# Designing a minibinder against the HNH endonuclease from Caloramator

Target, HNH endonuclease: MFIDPKFKIALKCKECGKFKVFDIDLFKEKLGSFHCDCKNNILNYGIKGANIILEADCVFCNKKHRLKFKVRDIIEKPLKIINCPFTDFEIIFAGKNNSVDDIISKYESDMIELLKLLGFDIQVNLRRF

Binder, starting design and first running best: QNFHFSMSAYELGRRALRVARELKRKGRPVTIATVKRGVRRKFSGRTRRLIIDFLDELEEMLN

Predicted complex (target, then binder):
Amino acid sequence: MFIDPKFKIALKCKECGKFKVFDIDLFKEKLGSFHCDCKNNILNYGIKGANIILEADCVFCNKKHRLKFKVRDIIEKPLKIINCPFTDFEIIFAGKNNSVDDIISKYESDMIELLKLLGFDIQVNLRRF
Amino acid sequence: QNFHFSMSAYELGRRALRVARELKRKGRPVTIATVKRGVRRKFSGRTRRLIIDFLDELEEMLN
Repeated sequence: MFIDPKFKIALKCKECGKFKVFDIDLFKEKLGSFHCDCKNNILNYGIKGANIILEADCVFCNKKHRLKFKVRDIIEKPLKIINCPFTDFEIIFAGKNNSVDDIISKYESDMIELLKLLGFDIQVNLRRF
Repeated sequence: QNFHFSMSAYELGRRALRVARELKRKGRPVTIATVKRGVRRKFSGRTRRLIIDFLDELEEMLN
């Protein structure tokens, strides 16, 4: 059985609000830092034993979070969603293949449904959120 | 109408949608006001404040 250590991780930059996606290969790099095009440091990660530690700024509570997970829980599942521990909103999406794009599309569909239920007939460029 | 929302609006909107779906399932009116009441009942603290602020922004866009 071969375990694929590659996955994508996505989160929003606190400074510019843009959604950024990064590729991680845990066999190549045990430590990493990722920056937005605006030069803000968005995400740091490191491997400690069987765990991955993620450090990222949160757009919801405006705090920096240090979060620990089993590496197995990230690389063996198609999608892992990580929530802010204070507000319980989703802040980090880790996934394989197209799973991150798929979840973003679902969130966009949910927004459209909300707007329709509230009485809007909406044509919205949701990808620019 | 065209709306421009930050990426955080998606997560906030999902929470408001949960309330809106519950209202619809119960046969209740779904409006900004009724969803805000449901949000105040269901959420607290900063979470609630962020969702209410999002709904206030939507209400302003309606007017």

Every structure and every binding outcome below is a computed estimate, not a measurement, and would need experiments to confirm it.

## Phe5→Val

What happens when Phe5, on the binder's first strand, becomes the smaller valine? Predicted binding is essentially unchanged, so the running best keeps Phe5. The phenylalanine sits against the target's Leu115 and Phe129; valine keeps only Phe129. Binder residues Ala9 and Phe54 now also reach Phe129, which may make up for the lost contact.

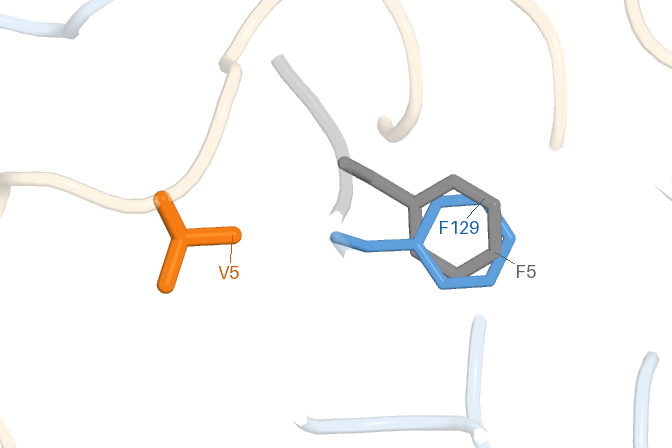
Phe5→Val beside the target's Phe129, with the old side chain in gray, the new one in orange and the target in blue. Only one of the repeated predictions is pictured each time, with dashes for its possible hydrogen bonds; the text goes by what most predictions agree on, which may be fewer bonds.

## Phe3→Met/Leu58→His/Leu62→Asp

Can the first strand take Met3 while helix 3 takes His58 and Asp62? This variant ranks far worse and is dropped. Phe3 had covered the target's Ile122 and Val124, whereas Met3 makes only marginal contact with Glu108. His58 trades Leu115 for Phe120 and Asn125. Asp62 stays on Phe120 and bonds to the backbone of Asp121. The whole pose shifts, perhaps because polar and charged side chains replace two leucines beside a largely hydrophobic patch, though the three swaps cannot be separated.

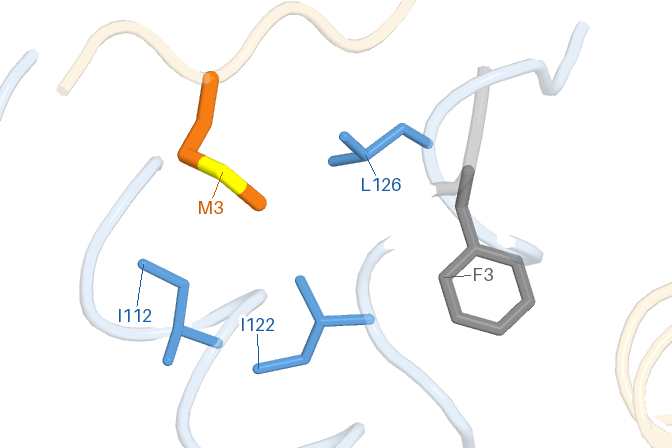
Phe3→Met, with the target's Ile112, Ile122 and Leu126.

## Phe3→Met/Phe5→Leu/Met7→Ile

What if three hydrophobic residues near the start of the chain, at positions 3, 5 and 7, are exchanged for other hydrophobic ones? The variant ranks about level with the running best, which stays as it is. Met3 and Leu5 have no steady contact with the target. Ile7, at the start of helix 1, keeps its backbone hydrogen bond to the target's Lys12 but moves from Lys12 and Phe19 to Gly17 and Val59. So much lost contact would suggest a penalty, and the contacts do not explain why none appears.

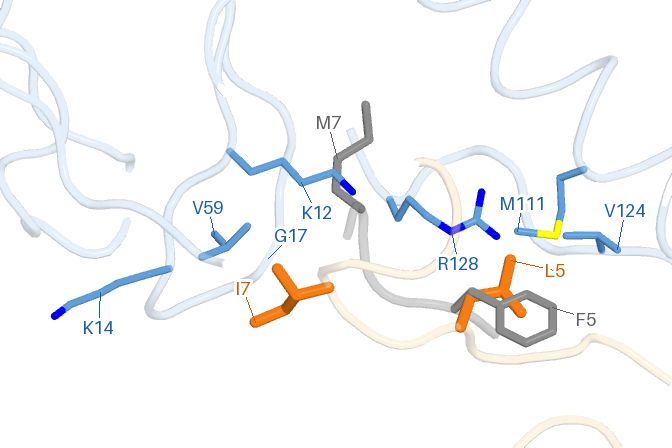
Met7→Ile and Phe5→Leu, near target residues including Lys12, Gly17, Val59 and Val124.

## Tyr10→Thr/Glu11→Asp/Arg46→Met

How does the interface respond to shorter side chains at positions 10 and 11 of helix 1, together with an uncharged one at position 46 of helix 3? The swaps are predicted to diminish binding, and none is kept. Tyr10 had packed on the target's Tyr107, Glu108, Met111 and Leu126 and bonded to Leu126's backbone; Thr10 keeps only Tyr107 and Met111. Asp11 gains a salt bridge with Lys12 but lies near the like-charged Glu90. Met46 cannot replace arginine's hydrogen bond to the backbone of Phe60. Lost reach and lost polar bonding both fit the result, but no single swap can be blamed.

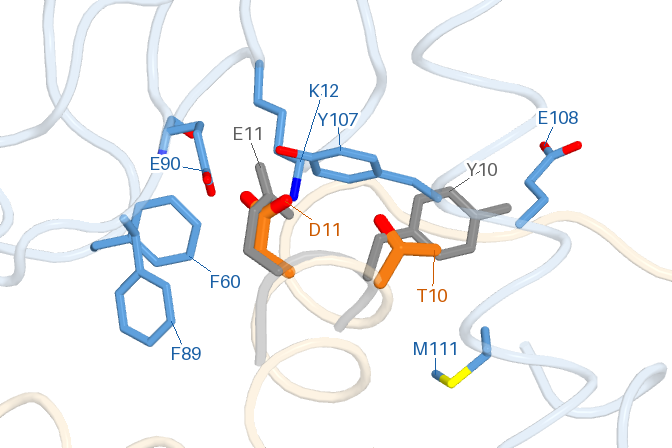
Glu11→Asp and Tyr10→Thr, with target residues including Lys12, Glu90, Tyr107 and Met111.

## Phe3→Met/Glu11→Arg/Leu62→Arg

What do Met3 on the strand and two new arginines, at 11 on helix 1 and 62 on helix 3, do together? The variant ranks better, and all three swaps carry forward. Met3 packs on the target's Phe120 and Ile122, and its backbone pairs with Gln123 and Asn125. Arg11 still covers Phe60, Glu90 and Tyr107, and adds a hydrogen bond to Glu90's backbone. Arg62 stays on Phe120 and bonds to Leu118's backbone. The added hydrogen bonds may help, but the gain belongs to the set.

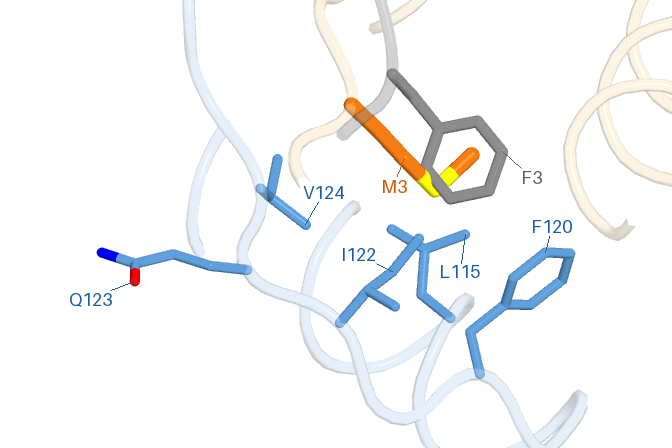
Phe3→Met, with the target's Leu115, Phe120, Ile122, Gln123 and Val124.

## Arg11→Lys/Arg15→Lys/Phe54→Val

Will lysine do arginine's work at positions 11 and 15 of helix 1 while Phe54 of helix 3 shrinks to valine? The modelled interface deteriorates sharply, and the running best is retained. Lys11 holds a salt bridge with the target's Glu90 but gives up Phe60 and Tyr107. Arg15 had bonded to Asp88's backbone, packed on Phe89 and paired with Glu90; Lys15 does none of this steadily. Val54 loses Met111 and Leu114. Lysine keeps the charge but offers fewer hydrogen bonds, which may matter here, as may valine's smaller size.

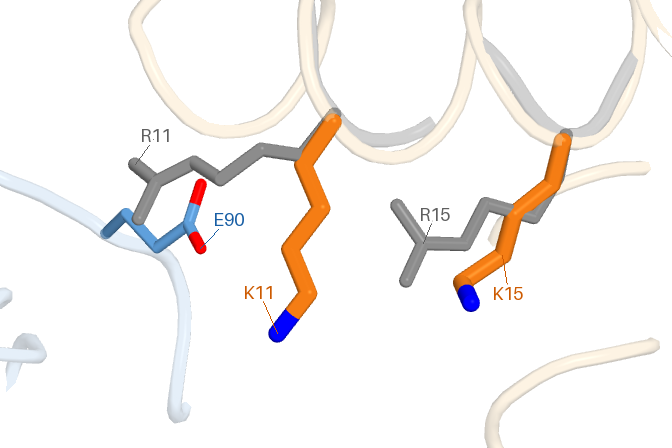
Arg11→Lys and Arg15→Lys, with the target's Glu90.

## Met3→Phe

Does it matter if position 3 on the strand goes back to phenylalanine, with Arg11 and Arg62 in place? Predicted binding is about the same, and Met3 stays. Phe3 packs on the target's Phe120 and Val124 instead of Phe120 and Ile122, and loses methionine's backbone pairing with Gln123 and Asn125. Either side chain is hydrophobic enough for this patch, which may be why the choice counts for little.

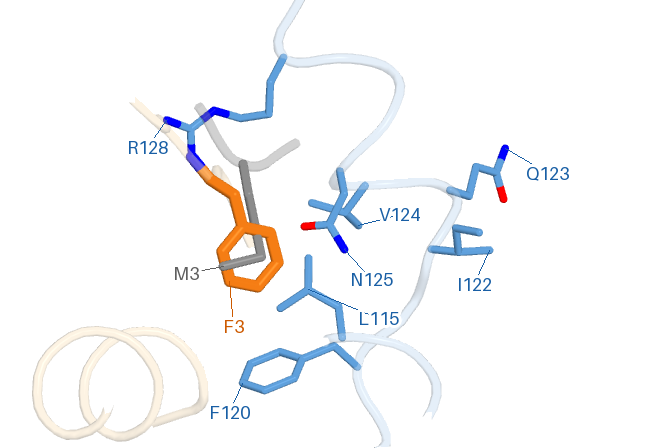
Met3→Phe, with target residues including Phe120, Ile122, Gln123 and Val124.

## Leu17→Gln

Can a polar side chain replace Leu17 in the middle of helix 1? The variant is predicted to bind about as well as the running best, which is left alone. Glutamine packs on the same target residues as leucine: Asp110, Glu113 and Leu114. Two of those three are charged, so a polar partner is plausibly no burden.

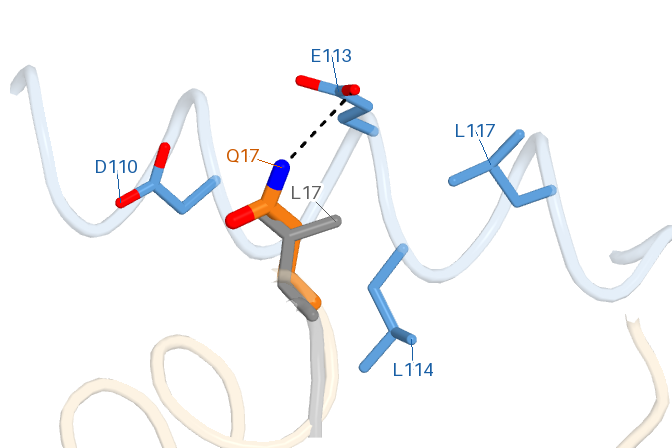
Leu17→Gln, with the target's Asp110, Glu113, Leu114 and Leu117.

## Met7→Phe/Leu50→Asp/Arg62→Tyr

What follows from an aromatic ring at position 7 of helix 1, with Asp50 and Tyr62 on helix 3? Together they are predicted to destabilize the complex badly, and they are discarded. Phe7 touches many target residues, among them Phe19, Phe60 and Phe93, where Met7 had met Phe19, Ile104 and Tyr107. Asp50 gives up leucine's packing on Phe60 and only grazes Phe89. Tyr62 keeps Phe120 but loses the bond to Leu118's backbone. The pose shifts and Met3's backbone pairing disappears. A charge facing aromatic rings at position 50 is one likely contributor.

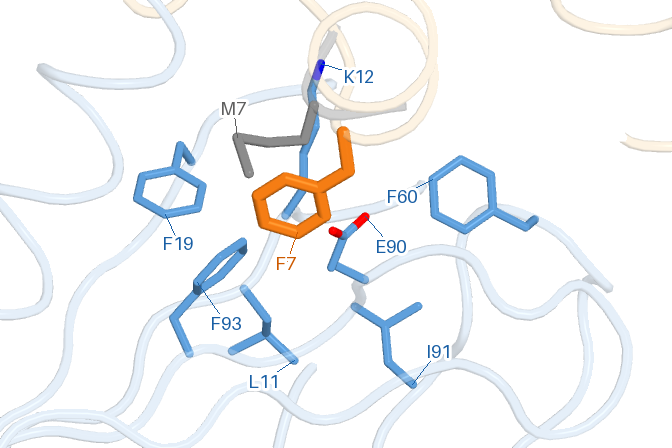
Met7→Phe, with target residues including Lys12, Phe19, Phe60 and Phe93.

## His4→Asp/Ala20→Phe/Arg62→Ile

How does the design take an acid at strand position 4, a large ring at position 20 of helix 1 and isoleucine at 62? It ranks far worse, and the running best stands. His4 had packed on the target's Asn125; Asp4 finds no steady partner. Phe20 packs on Leu117, and Ile62 keeps Phe120 without arginine's bond to Leu118's backbone. Met3's backbone pairing with Gln123 and Asn125 is also lost, which fits a weaker strand, but the cause cannot be assigned to one swap.

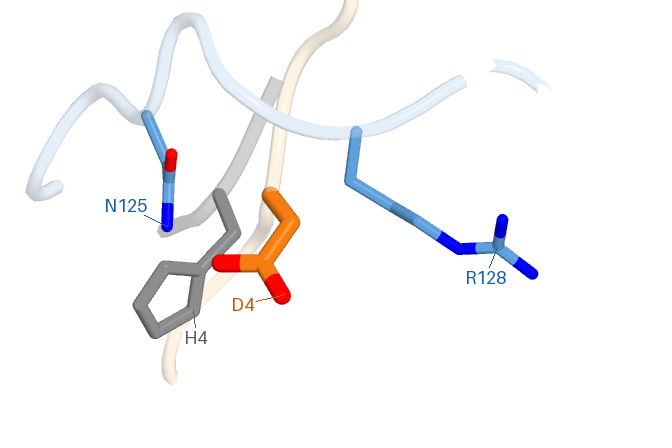
His4→Asp, with the target's Asn125 and Arg128.

## Tyr10→Met/Arg11→Glu/Arg62→Leu

What if helix 1 takes Met10 and Glu11 while position 62 returns to leucine? The modelled interface improves, and the three swaps join the running best. Met10 covers the same target residues as tyrosine: Tyr107, Glu108, Met111 and Leu126. Glu11 sits close to like-charged Glu90, yet it bonds to that residue's backbone and to Tyr107. Leu62 packs on Leu115 and Phe120. Leucine's hydrophobic character suits those last two, though the improvement cannot be divided among the swaps.

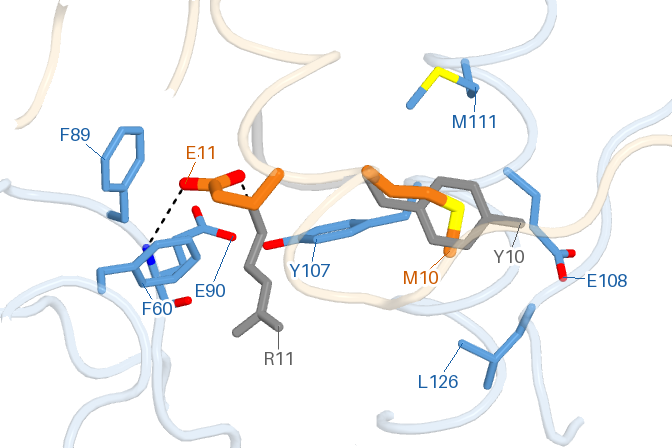
Arg11→Glu and Tyr10→Met, with target residues including Phe60, Glu90, Tyr107 and Leu126.

## Asn2→His/Met7→Leu/Val30→Arg

Do His2 on the strand, Leu7 on helix 1 and Arg30 in a loop suit the target? Predicted binding is greatly reduced, and none is adopted. His2 has no steady contact, but Asn2 had little. Leu7 keeps the target's Phe19 and Phe93 and loses Ile104, Tyr107 and Leu126. Arg30 still packs on Leu117 and adds a bond to its backbone. Leucine's shorter reach at position 7 may contribute, but the swaps were made together.

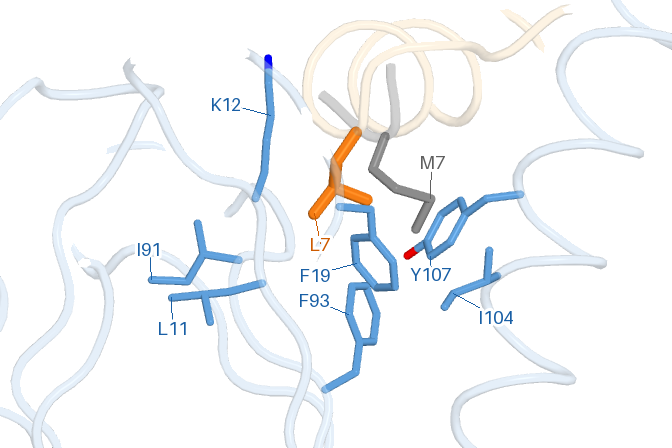
Met7→Leu, with target residues including Phe19, Phe93, Ile104 and Tyr107.

## Phe5→Ala

How much side chain does position 5 on the strand need? Cutting it to alanine makes the variant rank far worse, so Phe5 remains. Phe5 had packed on the target's Met111 and Val124 while its backbone paired with Asn125 and Arg127. Ala5 has no steady contact, and the pose shifts. Alanine is probably too small to hold the strand in place here.

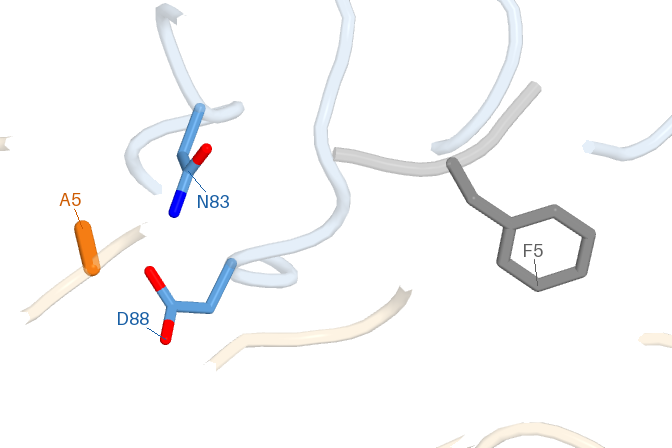
Phe5→Ala in its shifted pose, with the target's Asn83 and Asp88.

## Met3→Phe/Met10→Leu/Glu11→Pro

Can Phe3, Leu10 and Pro11 stand in for the present residues on the strand and helix 1? Predicted binding holds level, and the running best does not change. Phe3 stays on the target's Ile122 but loses the backbone pairing. Leu10 keeps all its neighbors except Leu126. Pro11 gives up glutamate's hydrogen bonds, but also its like charge near Glu90, and those effects may roughly cancel.

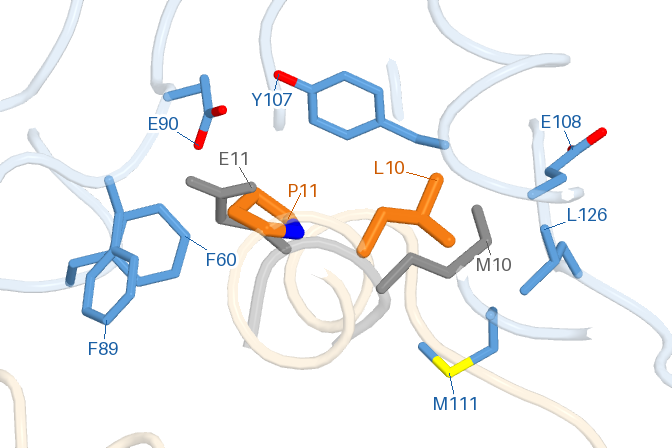
Glu11→Pro and Met10→Leu, with target residues including Phe60, Glu90, Tyr107 and Leu126.

## Met3→Pro

What does proline do in the middle of the first strand? It is predicted to diminish binding severely, and Met3 is kept. Methionine's packing on the target's Ile122 and its backbone pairing with Gln123 and Asn125 all vanish, and the pose shifts. Proline lacks the backbone N–H that strands commonly use to pair, which probably explains much of this.

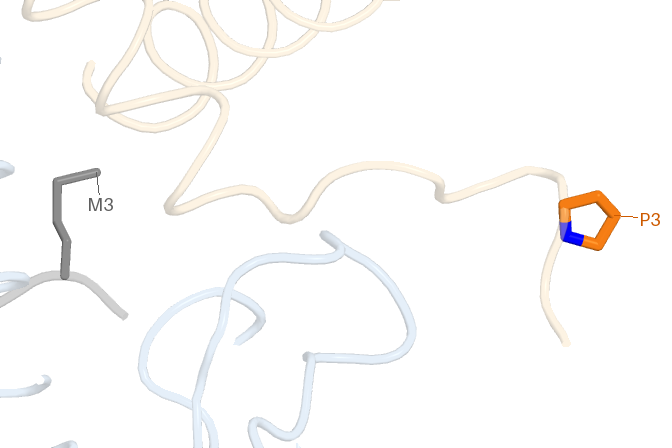
Met3→Pro, with no target residue close enough to be drawn.

## Leu12→Ile

Does the shape of a hydrophobic side chain matter at position 12 of helix 1? With isoleucine the variant ranks better, and it becomes the running best. Ile12 packs on the target's Phe60 and Phe89, just as leucine did. Nearby, the binder's Glu11 gains a salt bridge with Lys12, while Ser6 and Ser8 lose hydrogen bonds to that same lysine. The direct contacts do not explain the gain.

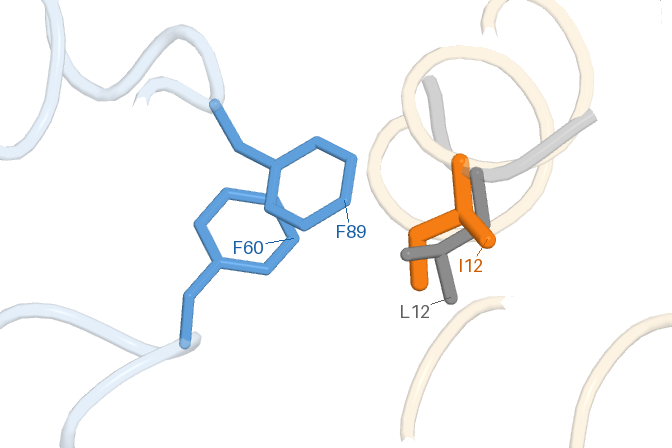
Leu12→Ile, with the target's Phe60 and Phe89.

## The overall best design

The last running best is the best overall, and is predicted to bind far better than the starting design. It carries Met3, Met10, Glu11 and Ile12; position 62 is leucine, as at the start.

Best design: QNMHFSMSAMEIGRRALRVARELKRKGRPVTIATVKRGVRRKFSGRTRRLIIDFLDELEEMLN

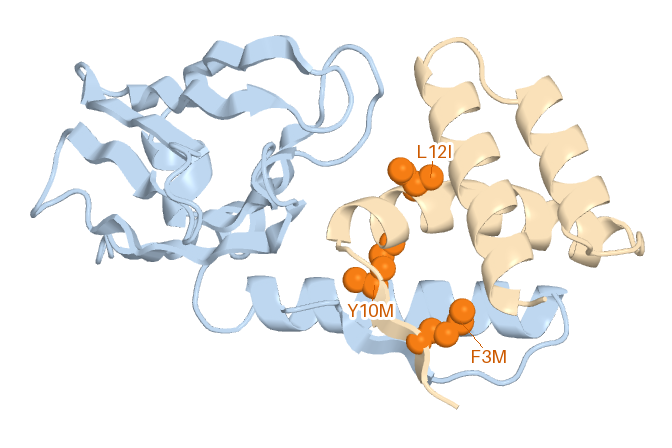
The whole complex, with the target in pale blue, the binder in pale orange and the side chains that differ from the start as orange spheres.

## What this target wants from a binder

The predictions favor a first strand that pairs, backbone to backbone, with the target's Gln123, Asn125 and Arg127. Position 3 accepts methionine or phenylalanine, but not proline. Position 5 tolerates valine, and leucine in company, but alanine fails.

On helix 1, positions 7, 10 and 12 favor hydrophobic side chains against the target's Phe19, Tyr107, Met111, Phe60 and Phe89. Methionine serves well at 7 and 10, and isoleucine is preferred at 12. Position 11 is forgiving: arginine, glutamate and proline all appear in variants that hold or improve. Position 17 takes leucine or glutamine. Arginines at 14, 15 and 21 face the acidic Glu90, Asp110 and Glu113; lysine at 15 looks risky, though it was tried only alongside other swaps.

On helix 3, hydrophobic residues at 50, 54 and 58 cover Phe60, Phe89, Met111, Leu114 and Leu115, while Arg46 bonds to the backbone of Phe60. Position 62 does well as leucine, and arginine also appears in an improved variant. Best avoided are a proline or a very small residue in the strand and, with less certainty because the swaps came in groups, acids at 50 or 62 and a shortened side chain at 54.